The target is a hemerythrin HHE cation binding domain-containing protein from an unclassified Sphingobium, possibly just one domain of it.

Target sequence: MDLTELCRQHEELHVLAGKLSRAVADDRVPQAIGALRWQFARLLMAHLALEDRIFYPGVQRMADEQLRTTAQRLQIEMGPLGEAFAAYMTRWSDHRIAGEWADFCQETREIVKSLMSRIDQEERTLIPMLNKNLASPISVRRAG

Starting minibinder: MSKRMKIFYKFFKNLIEYLRKEDGSKKVDILEKALEKLAKKYSGNDGYPIFAYKFIILLQILKD

The two are predicted to dock like this:
Amino acid sequence: MDLTELCRQHEELHVLAGKLSRAVADDRVPQAIGALRWQFARLLMAHLALEDRIFYPGVQRMADEQLRTTAQRLQIEMGPLGEAFAAYMTRWSDHRIAGEWADFCQETREIVKSLMSRIDQEERTLIPMLNKNLASPISVRRAG
Amino acid sequence: MSKRMKIFYKFFKNLIEYLRKEDGSKKVDILEKALEKLAKKYSGNDGYPIFAYKFIILLQILKD
């Protein structure tokens, strides 16, 4: 299991989320944020794909029951957030953003906060547990 | 096509439209054809983990 790429993507997401949050901070001053918004969106979707197809299945093969239970909860919680984000991107066309900048900013701040709060939970709980388990030679469940 | 798959399909269609307006390259045409093929191939599955993952991989490759 390779935590290096997961953590790198977390770092990039924090940087892009910060830039996006600053760009939408003023509800009265429209910004040209298409490139930044789509850069964040592409990285987020790549990150969710990595988690769903590689990271979480890898965790479920490990011996630590508390780790597996925590990971399952986090994966279940992230699913609806990813769907909500994809739907949010579809609801906010360039035309609508231009005409409804204040509402766009509020919705953007809310969805980014939710996504990044969830990523923070991974960093605070799951990643430390994984580092502890990967340092142990018996961290992978044996086939019965 | 499942509700989850429709949500991600619409998201990727909008991403392709954005890329076409910004660049207009033949790479965008390849991506659009690939999205349609992947959506059709995995239409009977939970679409997010499979079709989305494969499309994201292709997108990263064609970025270069």

Every structure and outcome here is a computed prediction, not a measurement.

## Mutant 1: Y18L

The predicted verdict on Y18L is strongly detrimental. In the starting design, Tyr18 on the binder's helix 1 lies against the target's Gly34, Ala35 and Trp38. With leucine there, no reliable binding arrangement emerges. A broad aromatic ring probably covers this patch in a way that a shorter, branched side chain cannot.

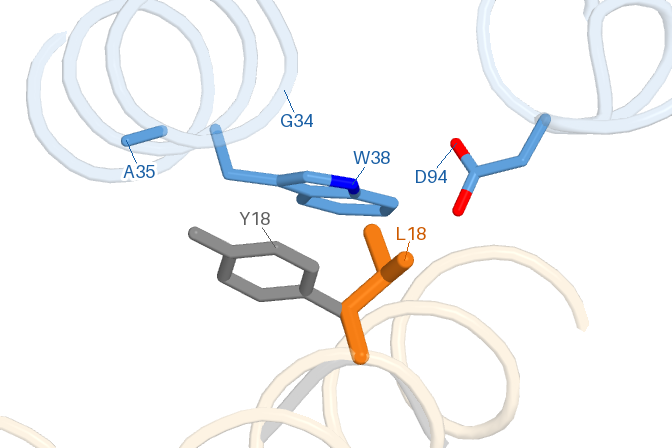
Y18L laid onto the earlier pose, with the old side chain gray, the new one orange and target residues Gly34, Ala35, Trp38 and Asp94 blue. In every panel, a dashed line is a polar contact in that particular model; a bond that most other predictions lack is treated as absent in the text.

## Mutant 2: R4Q, I7L and F8S

Following R4Q, I7L and F8S, the binder is expected to bind far less tightly. Originally, helix 1 offers Arg4 for a salt bridge to target Glu83, Ile7 against target Ala86 and Ala87, and Phe8 across target Met45, Gly82, Glu83 and Ala86. The mutant cannot be placed with confidence. Trading a large ring for small, polar serine is a plausible cause, but the swaps are not tested separately.

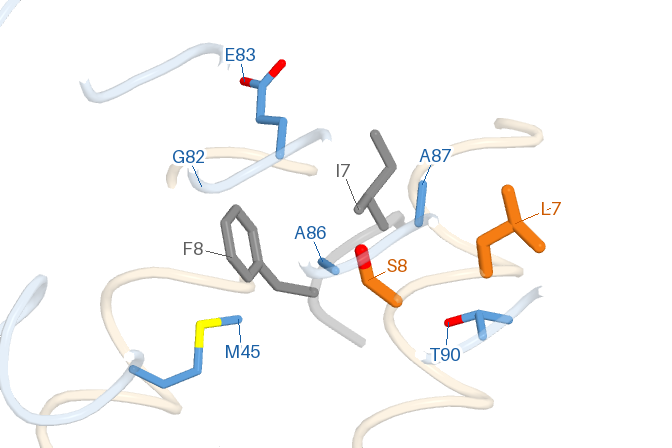
F8S and I7L with target Met45, Gly82, Glu83, Ala86, Ala87 and Thr90.

## Mutant 3: R4K, Y48A and P49I

Here's the takeaway for R4K, Y48A and P49I: predicted binding improves. Binder Lys4 still meets target Glu83, though without the salt bridge. On helix 3, Ala48 gives up tyrosine's faint contact with target Leu48, and Ile49 only grazes target Asp52, where proline rested more fully.

The gains appear nearby, as binder Tyr53 reaches target Leu48 and Asp52, and binder Gln60 reaches target Ala46. Helix 3 may be seating better, though no single swap can take the credit. This mutant becomes the current lead.

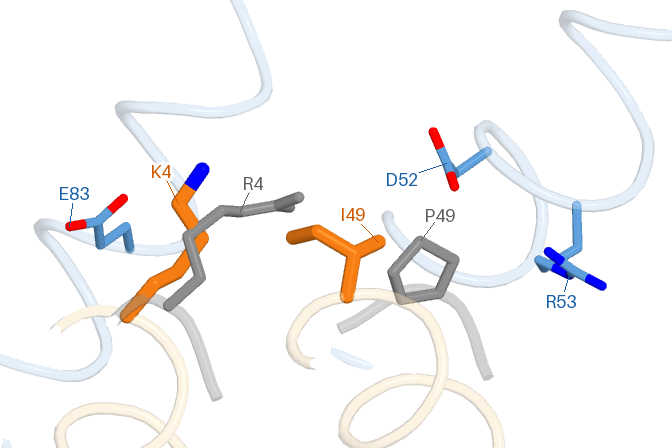
R4K and P49I with target Asp52, Arg53 and Glu83.

## Mutant 4: L19W

L19W is computed to be highly detrimental. Leu19 on the binder's helix 1 only brushes target Arg42, yet tryptophan leaves the complex without a dependable pose. That light contact explains little, although the bulky indole may simply not fit here.

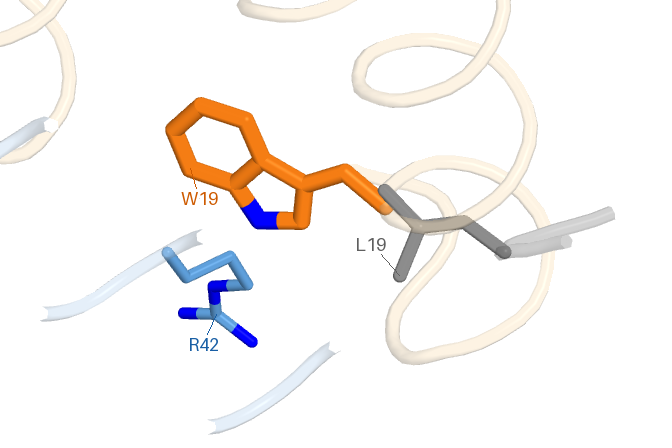
L19W with target Arg42.

## Mutant 5: Y18M and Q60Y

With Y18M and Q60Y, the binder is predicted to hold the target much more weakly. Binder Met18 keeps target Trp38 but loses Ala35, while binder Tyr60 lets go of target Ala46. The pose shifts, and binder Phe8 comes off target Met45. This second replacement of Tyr18 again suggests that its ring matters, though Q60Y could share the blame.

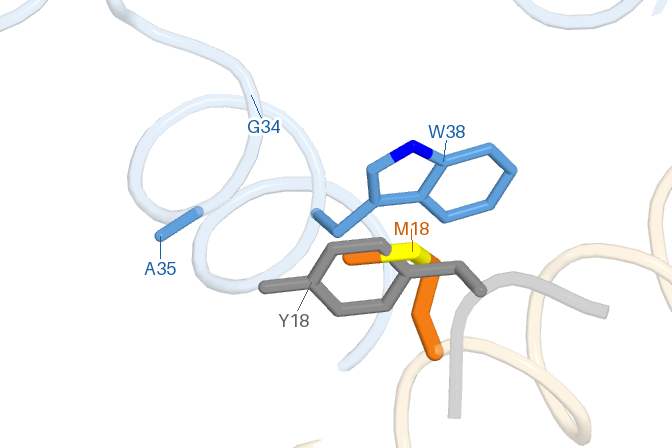
Y18M with target Gly34, Ala35 and Trp38.

## Mutant 6: N45D and I49K

The takeaway for N45D and I49K, both on helix 3, is that modelled binding improves. Binder position 45 makes no lasting target contact before or after, and Lys49 skims target Asp52 much as isoleucine did. Elsewhere, binder Ile57 gains contact with target Ala49.

A positive charge near that aspartate may help, but the contacts do not settle which swap matters. Both are carried into the current lead.

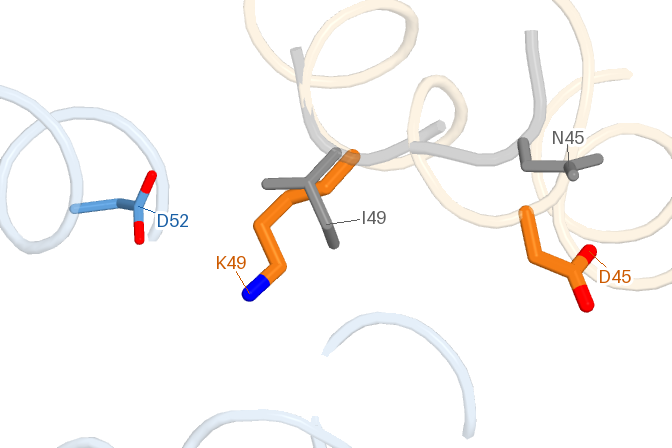
I49K and N45D with target Asp52.

## Mutant 7: K3R

The computed verdict on K3R is inconsequential. Lys3 on the binder's helix 1 has no stable partner on the target, whereas arginine forms a salt bridge with target Glu83. Meanwhile, binder Leu59 loses target Arg42. An extra charge pair does not guarantee a net gain, and the current lead keeps Lys3.

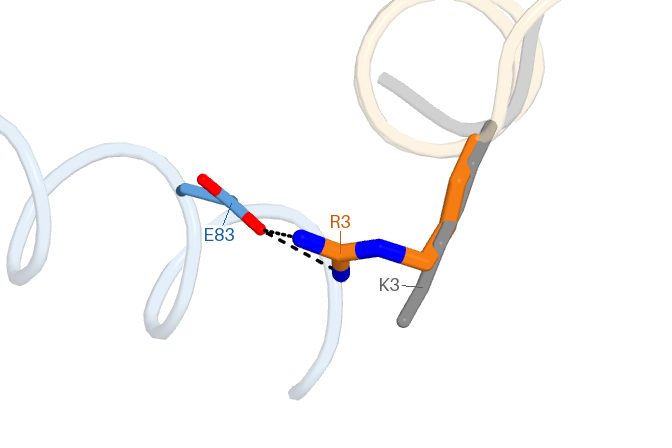
K3R with target Glu83.

## Mutant 8: F8L and L15A

Following F8L and L15A, expected binding is far weaker. Both swaps shrink hydrophobic side chains on the binder's helix 1, where Phe8 covers target Met45, Gly82, Glu83 and Ala86, and Leu15 leans on target Trp38 and Arg42. No trustworthy pose remains. Together they probably remove too much buried surface, though their separate costs are unknown.

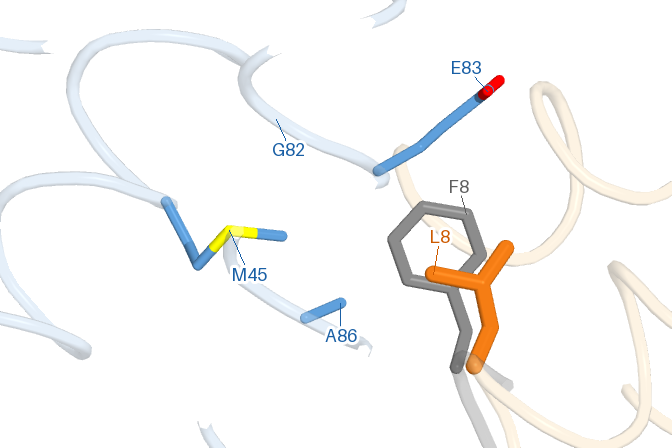
F8L with target Met45, Gly82, Glu83 and Ala86.

## Mutant 9: K10Y and K63D

Here's the upshot of K10Y and K63D: predicted binding holds steady. On helix 1, Tyr10 touches target Thr90 more lightly than lysine did. On helix 3, Asp63 turns a like-charge contact with target Arg42 into a salt bridge.

Other polar links appear, but some packing disappears, including binder Ile57 against target Ala49. Gains and losses may cancel, and neither swap is kept.

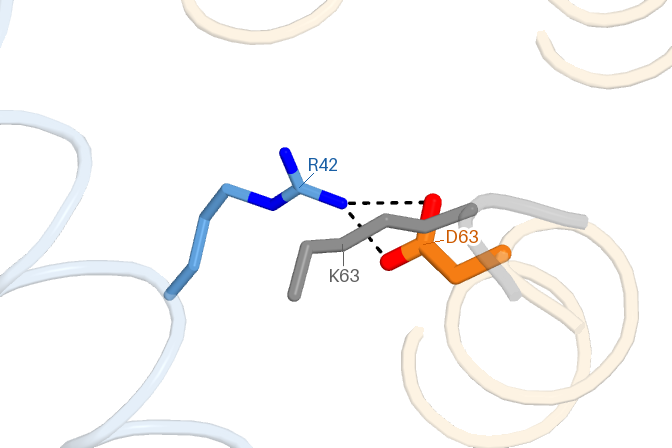
K63D with target Arg42.

## Mutant 10: K10N

K10N comes out as inconsequential in the prediction. The shorter asparagine loosens contact with target Thr90, while target Glu83 gains a salt bridge to binder Lys4 and loses touch with binder Ile7. Two quite different replacements are now tolerated at position 10, suggesting that its contact contributes little. The current lead is unchanged.

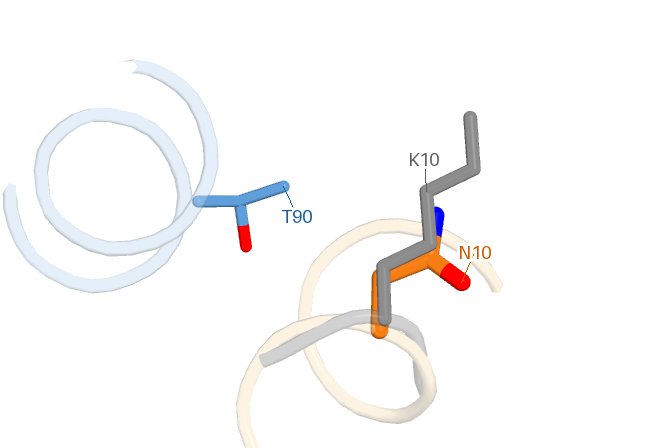
K10N with target Thr90.

## Mutant 11: L59D

After L59D, the binder is predicted to bind more tightly. Leu59 on helix 3 rests against target Arg42, and aspartate converts that contact into a salt bridge. A carboxylate likely suits the positive guanidinium group better than a hydrocarbon does.

Binder Leu19 also settles against that arginine, binder Lys4 bridges to target Glu83, and binder Tyr53 hydrogen-bonds to target Asp52. Since the swap comes alone, it earns the credit, and it joins the current lead.

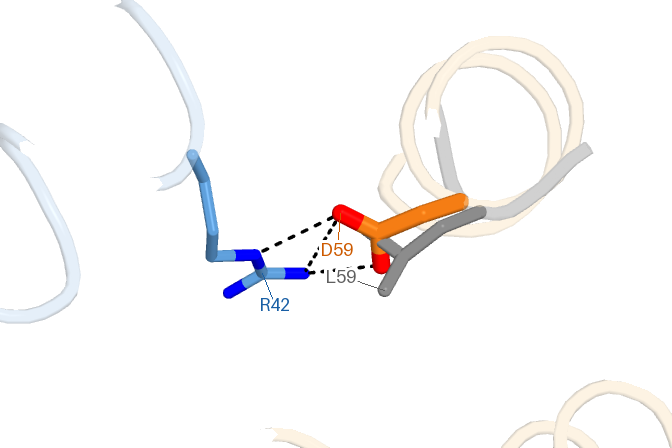
L59D with target Arg42.

## Mutant 12: I7K

The takeaway for I7K is that computed binding deteriorates sharply. Ile7 on the binder's helix 1 sits over target Ala86 and Ala87. Lysine abandons both for a glancing contact with target Glu83, and binder Leu19 slips off target Arg42. The two alanines offer only methyl groups, which presumably favor a hydrophobic partner over a charged one.

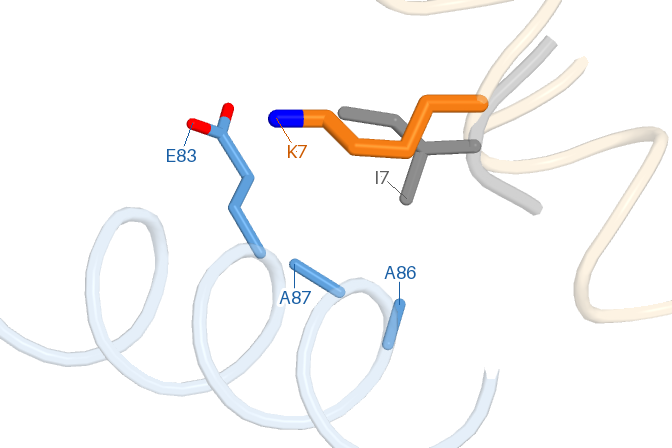
I7K with target Glu83, Ala86 and Ala87.

## Mutant 13: F11I and K63N

The modelled verdict on F11I with K63N is strongly detrimental. Binder Phe11 spans target Trp38, Ala41, Met45, Ala86 and Met89, and isoleucine misses both alanines. Its helix 1 neighbors Ile7 and Phe8 lose contacts too. Binder position 63 only brushes target Arg42 either way, so the missing ring is the likelier cause, although it is not isolated.

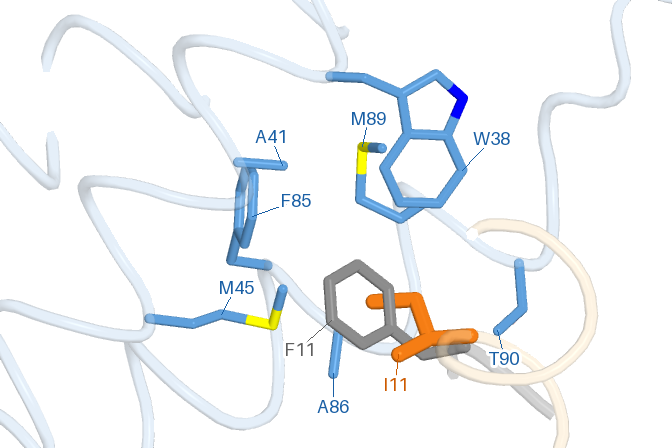
F11I with target residues including Trp38, Ala41, Met45, Ala86 and Met89.

## Mutant 14: N14S and Y53L

Following N14S and Y53L, the binder is expected to grip much less tightly. Ser14 on helix 1 preserves contact with target Trp38. Leu53 on helix 3 still meets target Ala49 and Asp52, but misses target Leu48 and has no hydroxyl for the hydrogen bond to Asp52.

The current lead's salt bridge from binder Lys49 to that aspartate also goes, as does some helix 1 packing. The contacts point toward Y53L without clearing N14S.

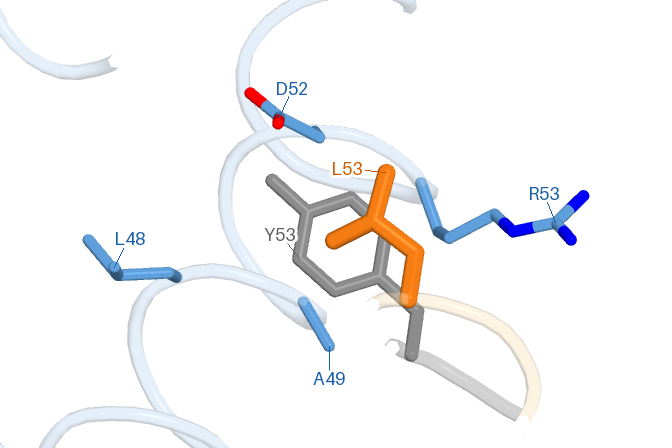
Y53L with target Leu48, Ala49, Asp52 and Arg53.

## Mutant 15: N14L and Q60W

Here's the takeaway for N14L and Q60W: predicted binding falls steeply. Binder Leu14 keeps target Trp38 and adds Thr90, but binder Trp60 leaves target Ala46 and hardly reaches Arg42. The binder shifts, pulling its Phe8, Phe11 and Tyr18 off target Met45, Ala41 and Ala35, respectively.

Both mutants with an aromatic residue at position 60 change pose, hinting that bulk fits poorly there, though each carries a second swap.

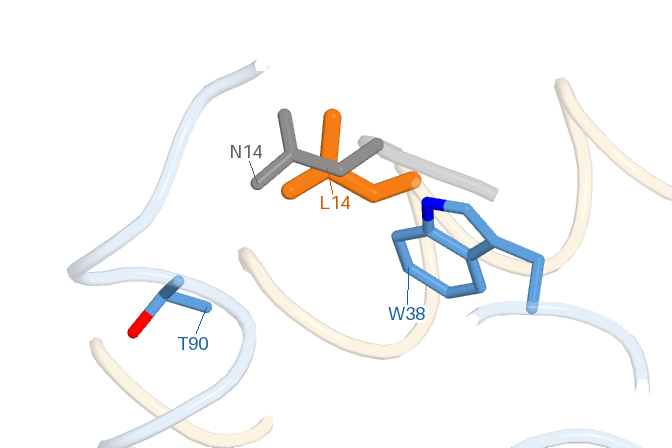
N14L with target Trp38 and Thr90.

## Mutant 16: F12Y and N14V

F12Y with N14V is computed to be inconsequential. On the binder's helix 1, either ring at position 12 just grazes target Met45, and Val14 lies against target Trp38 as asparagine did. Position 14 therefore does not seem to require asparagine, which casts more suspicion on the partner swaps in the previous two mutants. The current lead stays.

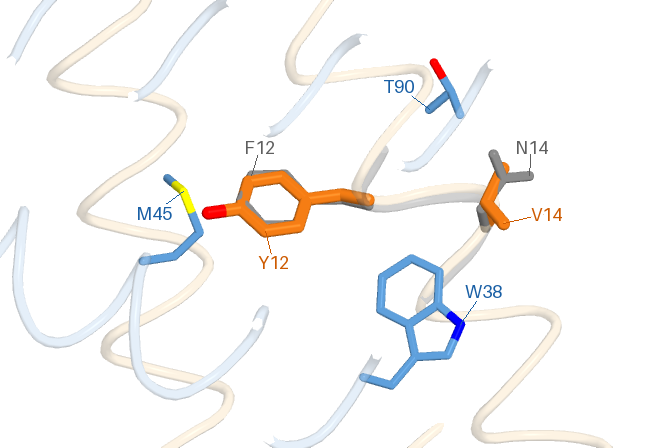
N14V and F12Y with target Trp38, Met45 and Thr90.

## Mutant 17: K4I

With K4I, the binder is predicted to bind far less tightly. Lys4 on helix 1 forms a salt bridge with target Glu83, whereas isoleucine ends up against target Asp52. Binder Tyr53 loses its hydrogen bond to that aspartate, and binder Ile57 loses target Arg53. These acidic surroundings appear to favor a positive side chain, consistent with both arginine and lysine serving here.

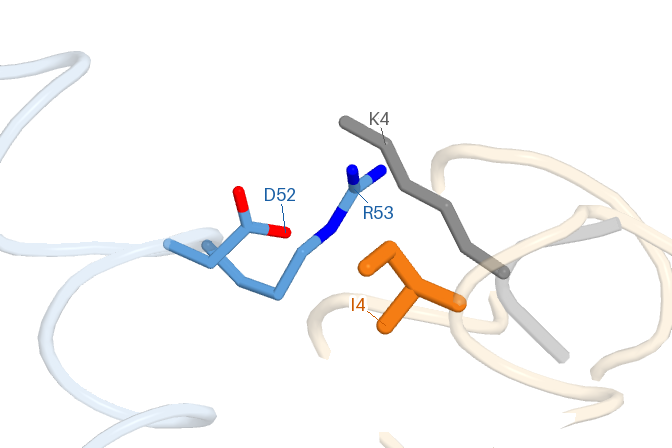
K4I with target Asp52 and Arg53, the old binder laid onto the new pose.

## Mutant 18: F12R, I57F and D59N

The upshot of F12R, I57F and D59N is that modelled binding deteriorates badly. Binder position 12 loses its light touch on target Met45, position 57 leaves target Ala49 and Arg53, and neutral Asn59 forfeits the salt bridge to target Arg42. None of the new side chains finds a steady partner, and the pose moves. Lost charge pairing and a poorer fit could both contribute.

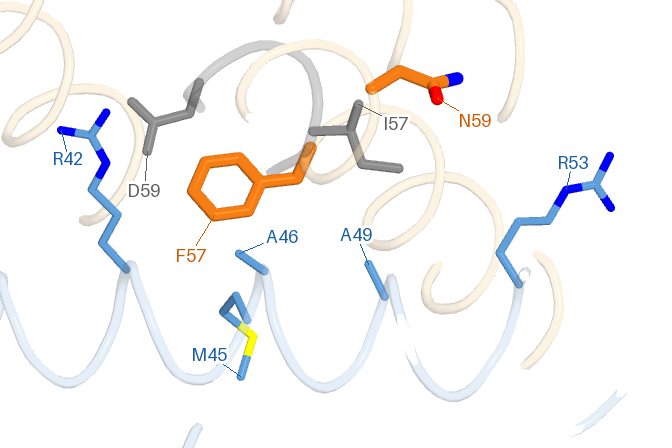
I57F and D59N with target Arg42, Met45, Ala46, Ala49 and Arg53.

## What this target wants

The best design is mutant 11, which carries R4K, N45D, Y48A, P49K and L59D relative to the start. It is predicted to bind far better than the starting design, with a confidently modelled interface.

Final sequence: MSKKMKIFYKFFKNLIEYLRKEDGSKKVDILEKALEKLAKKYSGDDGAKIFAYKFIILDQILKD

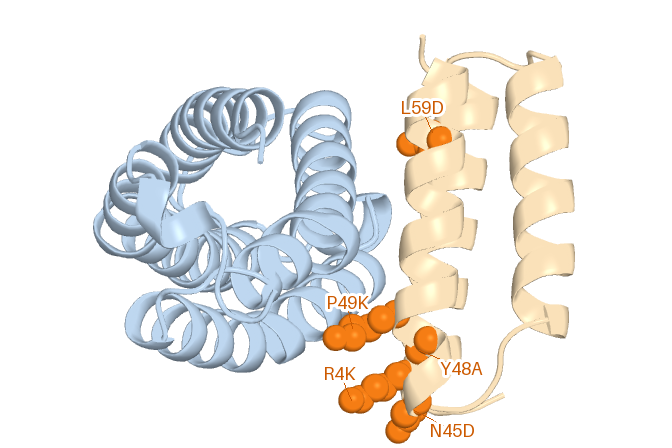
The whole final complex, with the target pale blue, the binder pale orange and side chains that differ from the start as orange spheres.

On the binder's helix 1, the predictions favor a well-filled hydrophobic face. Ile7 covers target Ala86 and Ala87, the rings of Phe8 and Phe11 meet target Met45 and its neighbors, and Leu15 and Tyr18 lie against target Trp38. On helix 3, they favor keeping Tyr53 for its ring and its hydrogen bond to target Asp52, with Ile56, Ile57 and Gln60 along the target's Met45-to-Arg53 stretch.

Around that core, they favor complementary charges: binder Asp59 for target Arg42, a positive residue at position 4 for target Glu83 and, less certainly, binder Lys49 for target Asp52. Further salt bridges from binder positions 3 and 63 bring no clear predicted gain.

The clearest things to avoid, each predicted from a single swap, are lysine at binder position 7, isoleucine at 4, leucine at 18 and tryptophan at 19. Combined swaps also warn against shrinking positions 8, 11, 15 or 53, and against large rings at 57 or 60. Overall, the predictions favor preserving the hydrophobic core and matching the charges at its edge.